# Nanobody variants against the repressor MexR

The starting design is a 125-residue nanobody (VHH) that sits against a mostly helical face of MexR, the multidrug resistance operon repressor of Pseudomonas sp. ATCC 13867. All structures and binding effects here come from computation, not experiment.

Target sequence: MVDPINRIYIPFTVTAPMTHTVNPELPQALMKVFDHMRESLQDKLCAEGIDLAPPDIRLLELIGADAGQSLQCLGRKLCRDKALVTRKIREMEALGLVRRERNPDDQRSFQLFLTEAGRSIETRTLAILARTHDDLFAPLDDAQQQMLTHLLQQCLPDRTA

Starting nanobody: QVQLVESGGGSVQAGGSLRLSCAASGNTYRLKSMGWFRQGPGKEREGVASIITFYGYTYYTDSVKGRFTISQDNAKNTIYLQMNSLKPEDTAMYFCAGANNVFLVGSPPEIVDYWGRGTQVTVSS

Backbone model:
Amino acid sequence: MVDPINRIYIPFTVTAPMTHTVNPELPQALMKVFDHMRESLQDKLCAEGIDLAPPDIRLLELIGADAGQSLQCLGRKLCRDKALVTRKIREMEALGLVRRERNPDDQRSFQLFLTEAGRSIETRTLAILARTHDDLFAPLDDAQQQMLTHLLQQCLPDRTA
Amino acid sequence: QVQLVESGGGSVQAGGSLRLSCAASGNTYRLKSMGWFRQGPGKEREGVASIITFYGYTYYTDSVKGRFTISQDNAKNTIYLQMNSLKPEDTAMYFCAGANNVFLVGSPPEIVDYWGRGTQVTVSS
Repeated sequence: MVDPINRIYIPFTVTAPMTHTVNPELPQALMKVFDHMRESLQDKLCAEGIDLAPPDIRLLELIGADAGQSLQCLGRKLCRDKALVTRKIREMEALGLVRRERNPDDQRSFQLFLTEAGRSIETRTLAILARTHDDLFAPLDDAQQQMLTHLLQQCLPDRTA
Repeated sequence: QVQLVESGGGSVQAGGSLRLSCAASGNTYRLKSMGWFRQGPGKEREGVASIITFYGYTYYTDSVKGRFTISQDNAKNTIYLQMNSLKPEDTAMYFCAGANNVFLVGSPPEIVDYWGRGTQVTVSS
């Protein structure tokens, strides 16, 4: 009943006398998968001529997904201080990807929007992300992907089933 | 091989609310984006709201922002459009859209791979 809790058992695993609750290869495998995903994404961005770093792409995506948000709201989503976010926004404005408008309800703040060029980059990077996910999990069939999703969800704090 | 089936349309007075549903069936695991387009009398089909299925990012045309909310239920392969504070200018045939690629609300309709048959929304004064 609780024997699987004390030992994560794979049928062919021979246990050492001082086993831990989790197999150390599991966290290592997760990190390797994340690292591979990051590398694959960067390679695809480069191949498509997108000369933006992943944090800049994330910035554009957050602005596009919540058009009209404030710098403070964006800073909270990025877990970054206001000065850093302000500098990145100025860079994106200089590239013609972001614009700001004074908030009609609060003249002390600005609302952030993507330009048409910024929206074009956002669309392309989201498509690249979709392909990156497909390539990463292509070795797994549909049943394996469903099982992996279920197992990972069980590790999350808001998972009940 | 994706089929999209809308429901929830109807008639309502200005200021009212409606909720549209779109259920996807078939090879739905390839859908990267879904959304709603609408076509009013004598007008071209326009995007209303879209959702990026794998991240849940939502997008809205300016005229509906703050009044409409798109959402998804991945377990049921269904998206919804909650329409509040409806206006007569919202009167249109509403089409569910899906694509094997990414589209946003401003994308041209030609990049949509799958269309529903549409559901009529009529808002009277």

Residues are numbered sequentially along each chain, not by an antibody scheme. In the binder's CDR2, Ile52 lies against target Leu126, Phe54 covers Leu129, Ala130 and His133, and Tyr55 also meets Leu129 and His133. Binder Tyr57 hydrogen-bonds to target Arg58 and rests on Glu61, Ala65 and Leu126, while Tyr59 lies over Gly64 and Ala65 and hydrogen-bonds to Glu122.

In CDR1, Lys32 touches target Ala130 and forms a salt bridge with Asp134. In CDR3, Val102 meets target Leu126 and Ala127, and Leu104 meets Thr123. Framework Lys65 hydrogen-bonds to the backbone of target Ala67. This design is the first running best, and every replacement is in the binder.

Mutant 1. Tyr59→Asp + Val102→Ile. Predicted verdict: a greatly impaired binder. The mutant cannot be placed reliably on the target, so its contacts are unknown. Asp59 would put a negative charge near target Glu122, where tyrosine offers a hydrogen bond, and repulsion is a plausible cause. The extra bulk of Ile102 beside target Leu126 and Ala127 may also matter.

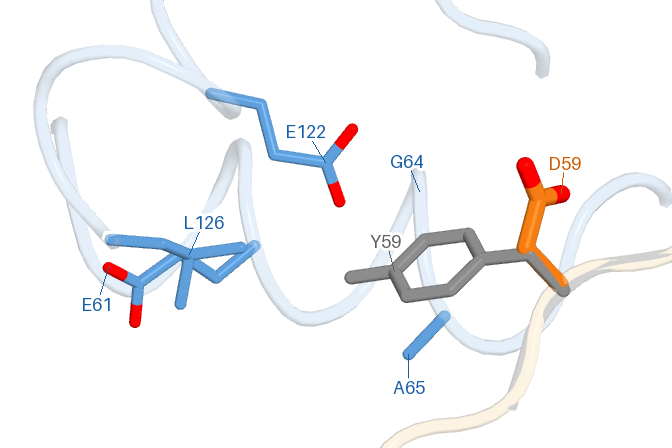
Tyr59→Asp laid onto the earlier pose near target Gly64, Ala65 and Glu122, with the old side chain gray, the new one orange and target residues blue. Only one of the repeated predictions is pictured each time, with dashes for its possible hydrogen bonds; the text counts only contacts that most of the models share.

Mutant 2. Carrying Tyr57→Phe + Val102→Ser + Leu104→Ile, the nanobody is predicted to be a far weaker binder than the running best. No trustworthy pose emerges. Phe57 lacks the hydroxyl for a hydrogen bond to target Arg58, Ser102 offers a polar group to nonpolar Leu126 and Ala127, and Ile104 changes the shape facing Thr123. Any of these could contribute.

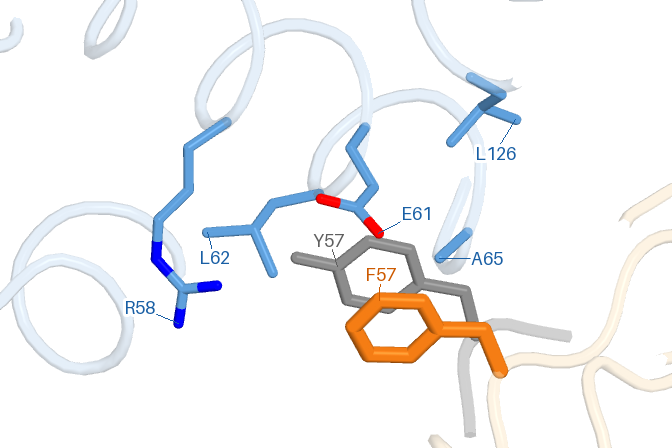
Tyr57→Phe beside target Arg58, Glu61, Ala65 and Leu126.

Mutant 3. With Tyr55→Arg + Tyr57→Thr + Tyr59→Gln in place, the modelled target is engaged better than by the running best. Arg55 gives up target His133, keeps Leu129 and forms a salt bridge with Glu61, although it comes close to the like-charged Arg58. Thr57 trades tyrosine's broad contact for a hydrogen bond to Glu61. Gln59 still hydrogen-bonds to target Glu122 and adds a bond to the Gly64 backbone. Better polar pairing around Glu61 and Gly64 may outweigh the lost aromatic surface. All three replacements are carried forward.

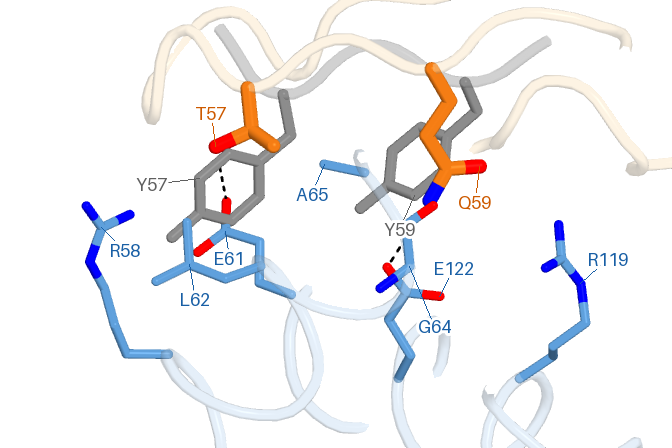
Tyr57→Thr and Tyr59→Gln with target Arg58, Glu61, Gly64 and Glu122.

Mutant 4. Binding is evaluated for Lys32→Arg + Ile52→Arg + Arg55→Tyr, which is predicted to hurt it badly. The binding pose is too uncertain to read. Restoring Tyr55 removes the charge that pairs with target Glu61, and Arg52 brings a long, charged side chain to nonpolar Leu126. Arg32 could in principle still pair with target Asp134, so the other two are likelier suspects.

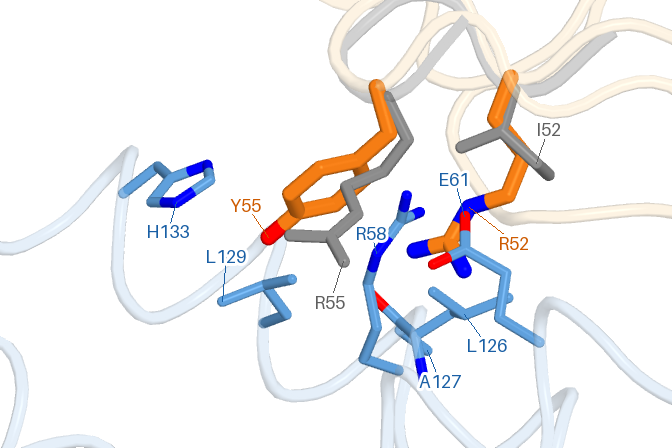
Arg55→Tyr and Ile52→Arg laid onto the earlier pose near target Arg58, Glu61, Leu126 and Leu129.

Mutant 5. Tyr29→Ser + Ile52→Val + Val102→Ile. Computed verdict: a severely impaired binder. Again there is no dependable pose. In the running best, Tyr29 of CDR1 touches and hydrogen-bonds to target Asp142, which serine may be too short to reach. The other replacements shrink one neighbor of target Leu126 and enlarge another. Ile102 also appears in mutant 1, which casts suspicion on it without isolating it.

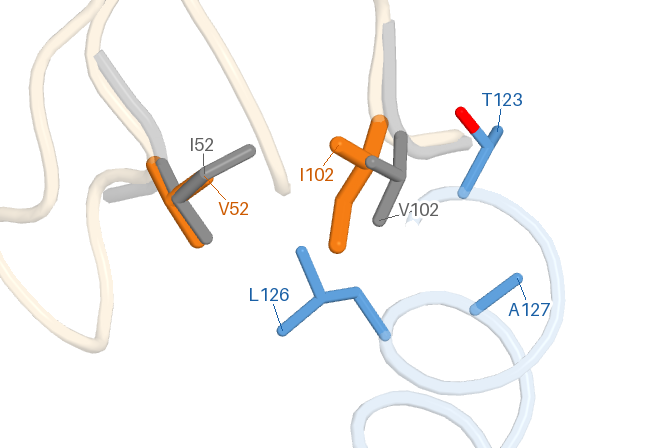
Val102→Ile and Ile52→Val laid onto the earlier pose near target Thr123, Leu126 and Ala127.

Mutant 6. Carrying Tyr29→Arg + Gln59→Arg + Leu104→Phe, the nanobody is expected to bind more strongly than the running best. Arg59 keeps the Gly64 backbone bond, touches Ala65 and turns the hydrogen bond with target Glu122 into a salt bridge. Where Leu104 meets target Glu122 and Thr123, Phe104 meets Glu122 and Leu126. Arg29 stays against target Asp142 without tyrosine's hydrogen bond. Charge pairing and nonpolar cover for Leu126 are both plausible gains, and the whole set is carried forward.

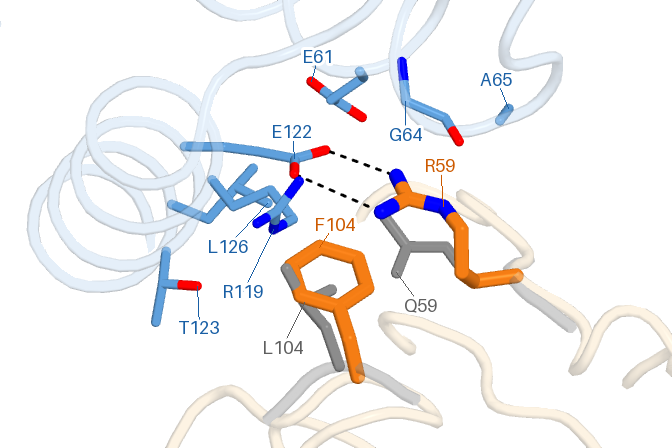
Gln59→Arg and Leu104→Phe with target Gly64, Glu122, Thr123 and Leu126.

Mutant 7. With Arg29→Lys + Phe104→Tyr in place, predicted engagement of the target is far worse than with the running best. Lys29 gains a salt bridge with target Asp142, and Tyr104 gains a hydrogen bond to Glu122 but leaves Leu126. The hydroxyl may draw the ring away from a useful nonpolar contact, though the contacts hardly account for so large a drop.

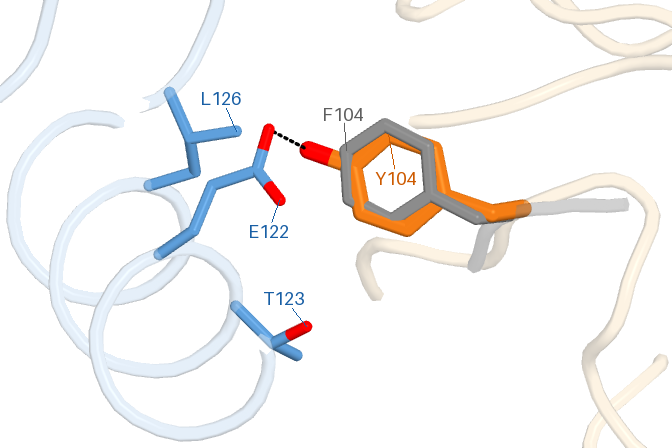
Phe104→Tyr with target Glu122, Thr123 and Leu126.

Mutant 8. Binding is evaluated for Thr58→Asn + Arg59→Gln + Phe104→Tyr, which is computed to hurt it severely. The model settles on no clear placement. Binder Thr58 only grazes target Ala65, so little direct contact is at stake there. Gln59 cannot form the salt bridge with target Glu122, but it is tolerated in mutant 3, which points tentatively to Tyr104, Asn58 or the combination.

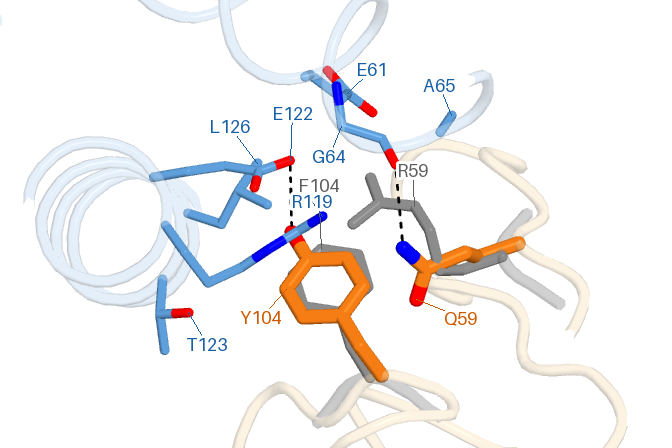
Arg59→Gln and Phe104→Tyr with target Gly64, Glu122 and Leu126.

Mutant 9. Lys32→Tyr + Ile52→Leu + Thr57→Tyr. Predicted verdict: a heavily impaired binder. Tyr32 spreads over target Ala130, Arg131 and Asp134, with a hydrogen bond in place of the salt bridge. Tyr57 hydrogen-bonds to target Arg58 and Glu61, and Leu52, like isoleucine here, only brushes Leu126. Elsewhere, binder Arg30 gains salt bridges with target Asp134 and Asp135, but Arg29 leaves Asp142 and Phe54 loses Leu129 and His133. The larger side chains may shift the binder at the expense of Phe54.

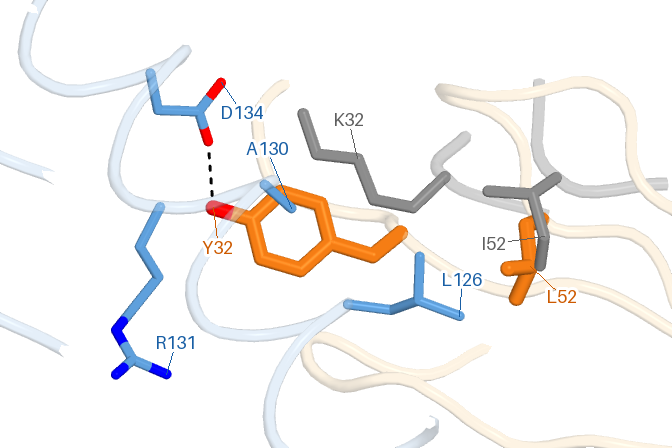
Lys32→Tyr and Ile52→Leu with target Leu126, Ala130, Arg131 and Asp134.

Mutant 10. Carrying Thr58→Ser + Arg59→Lys, the nanobody is a far weaker binder than the running best in the prediction. Conservative as the replacements are, no credible pose results. Lysine keeps the charge but may not span target Glu122 and the Gly64 backbone as arginine and glutamine do. Binder Thr58 might also support the shape of CDR2, and the two effects cannot be separated.

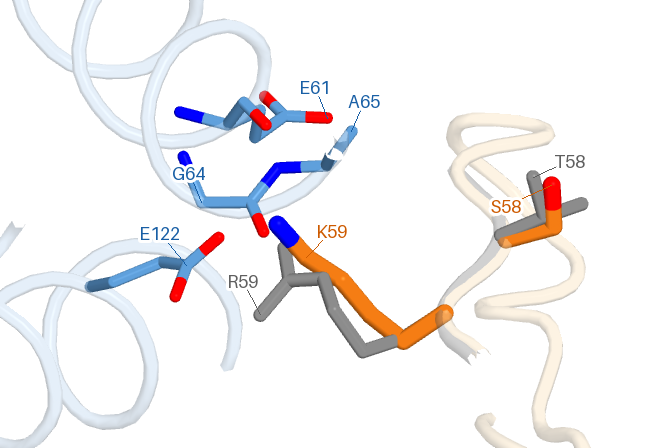
Arg59→Lys and Thr58→Ser laid onto the earlier pose near target Gly64, Ala65 and Glu122.

Mutant 11. With Arg55→Ser + Thr57→Ile in place, the target is predicted to be engaged worse than by the running best. Ser55 loses the Glu61 salt bridge and the Leu129 contact, and only skims target Leu126. Ile57 touches Glu61 and Leu126 but has no hydroxyl to bond with, and binder Phe54 slips off His133. Leaving Glu61 without its polar partners probably costs more than the new nonpolar contact returns.

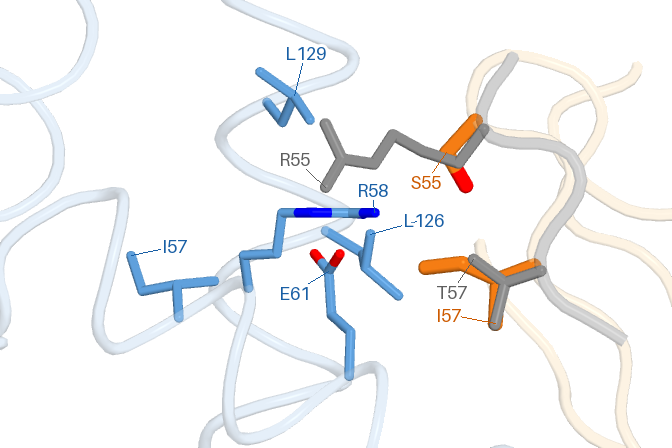
Arg55→Ser and Thr57→Ile with target Arg58, Glu61, Leu126 and Leu129.

Mutant 12. Binding is evaluated for Val102→Arg + Phe104→Gly, which is expected to hurt it greatly. The mutant has no convincing placement. In the running best, Val102 fits against target Thr123, Leu126 and Ala127, and Phe104 covers Glu122 and Leu126. A bulky charge at one position and no side chain at the other likely undo this nonpolar cluster.

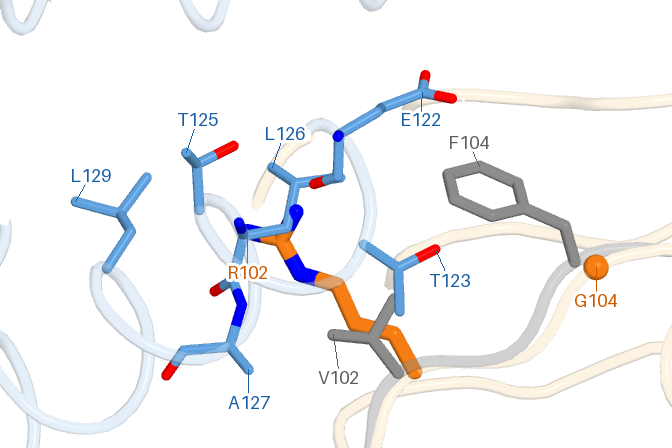
Val102→Arg and Phe104→Gly laid onto the earlier pose near target Glu122, Thr123, Leu126 and Ala127.

Mutant 13. Ser107→Thr + Ile111→Pro. Computed verdict: an improved binder. Neither original CDR3 residue holds a steady contact with the target. Thr107 now rests against target Arg119, while Pro111 stays out of contact and binder Arg59 lets go of Ala65. Threonine's methyl may add useful surface, and proline may stiffen the loop, but neither is tested alone. Both are carried forward.

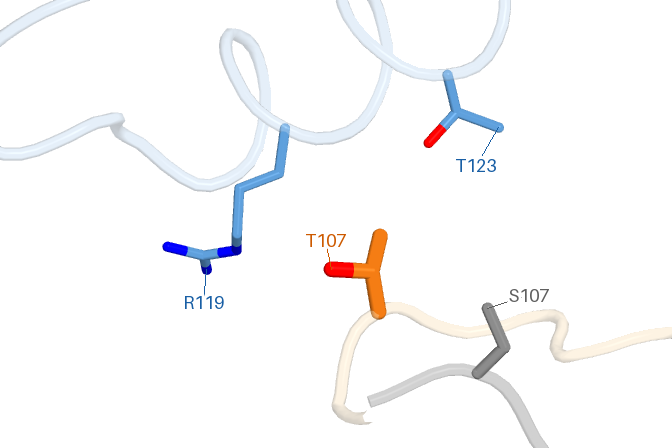
Ser107→Thr near target Arg119 and Thr123, with the old binder laid onto the new pose.

Mutant 14. Carrying Lys32→Met + Ile52→Leu + Phe104→Ile, the nanobody is modelled as a weaker binder than the running best. Met32 keeps target Ala130 but cannot form the Asp134 salt bridge. Leu52 sits more firmly on target Leu126, whereas Ile104 leaves it and retains only Glu122. Binder Arg55 gains contact with Glu61 and Arg59 with Ala65, but Phe54 loses His133. The missing charge and reduced aromatic contact seem to outweigh the gains.

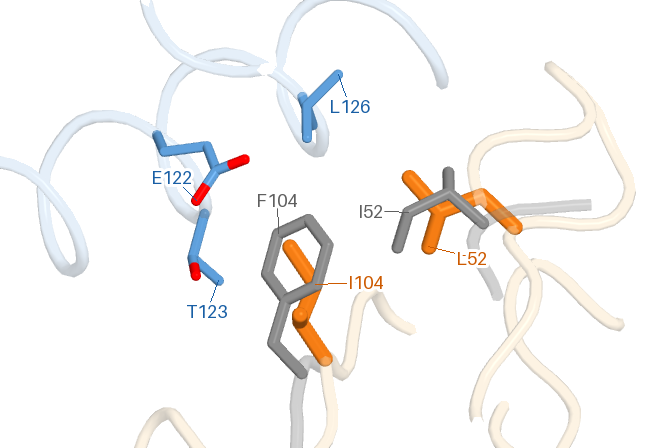
Phe104→Ile and Ile52→Leu with target Glu122, Thr123 and Leu126.

Mutant 15. With Arg29→Asn + Thr57→Val + Phe104→Trp in place, computed engagement of the target is far worse than with the running best. Asn29 hydrogen-bonds to target Asp142, and Trp104 keeps Glu122 and Leu126 while adding a hydrogen bond to Thr123. Val57 matches threonine's shape but loses the hydrogen bond to target Glu61, and binder Thr107 parts from Arg119. These losses may contribute, though they do not clearly explain the size of the decline.

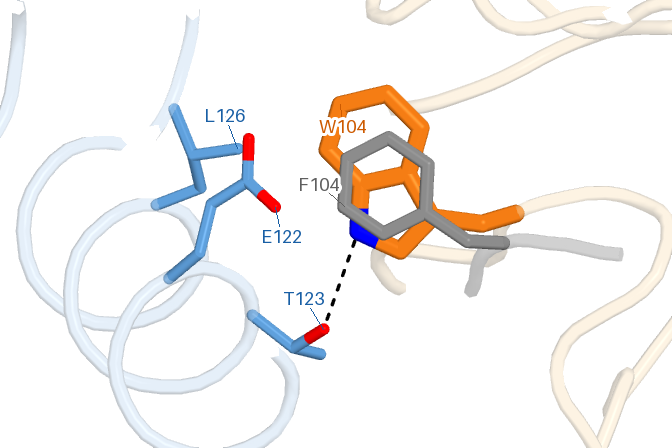
Phe104→Trp with target Glu122, Thr123 and Leu126.

## The final design

The overall best is mutant 13, which differs from the start by Tyr29→Arg + Tyr55→Arg + Tyr57→Thr + Tyr59→Arg + Leu104→Phe + Ser107→Thr + Ile111→Pro. It is predicted to bind far better than the starting design, with moderate confidence in the modelled interface.

Final nanobody: QVQLVESGGGSVQAGGSLRLSCAASGNTRRLKSMGWFRQGPGKEREGVASIITFRGTTRYTDSVKGRFTISQDNAKNTIYLQMNSLKPEDTAMYFCAGANNVFFVGTPPEPVDYWGRGTQVTVSS

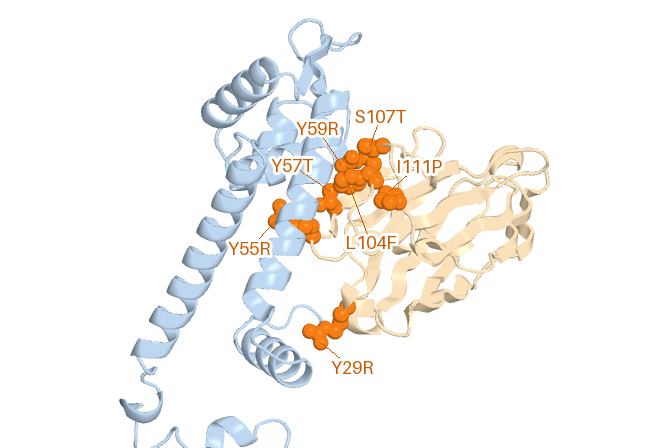
The whole final complex, with the target pale blue, the binder pale orange and the side chains that differ from the start as orange spheres.

## What this target wants

The predictions favor nonpolar side chains over target Leu126, Ala127, Leu129 and Ala130: a compact valine at binder position 102 and phenylalanines at 54 and 104. Around that patch they favor positive charges facing the target's acids, with Lys32 at Asp134, Arg55 at Glu61 and Arg59 at Glu122. Hydrogen bonds complete the fit, from Thr57 to target Glu61 and from Arg59 and Lys65 to the backbones of Gly64 and Ala67. At the edges, binder Arg29 touches Asp142 and Thr107 touches Arg119.

They disfavor an acid at binder position 59, arginine at 52 or 102, loss of the charge at 32 or the hydroxyl at 57, and changes that pull Phe54 off target His133 or the side chain at 104 off Leu126. Extra hydrogen bonds or salt bridges do not guarantee better predicted binding. Every mutant combines replacements, so the preference at any single position remains an inference.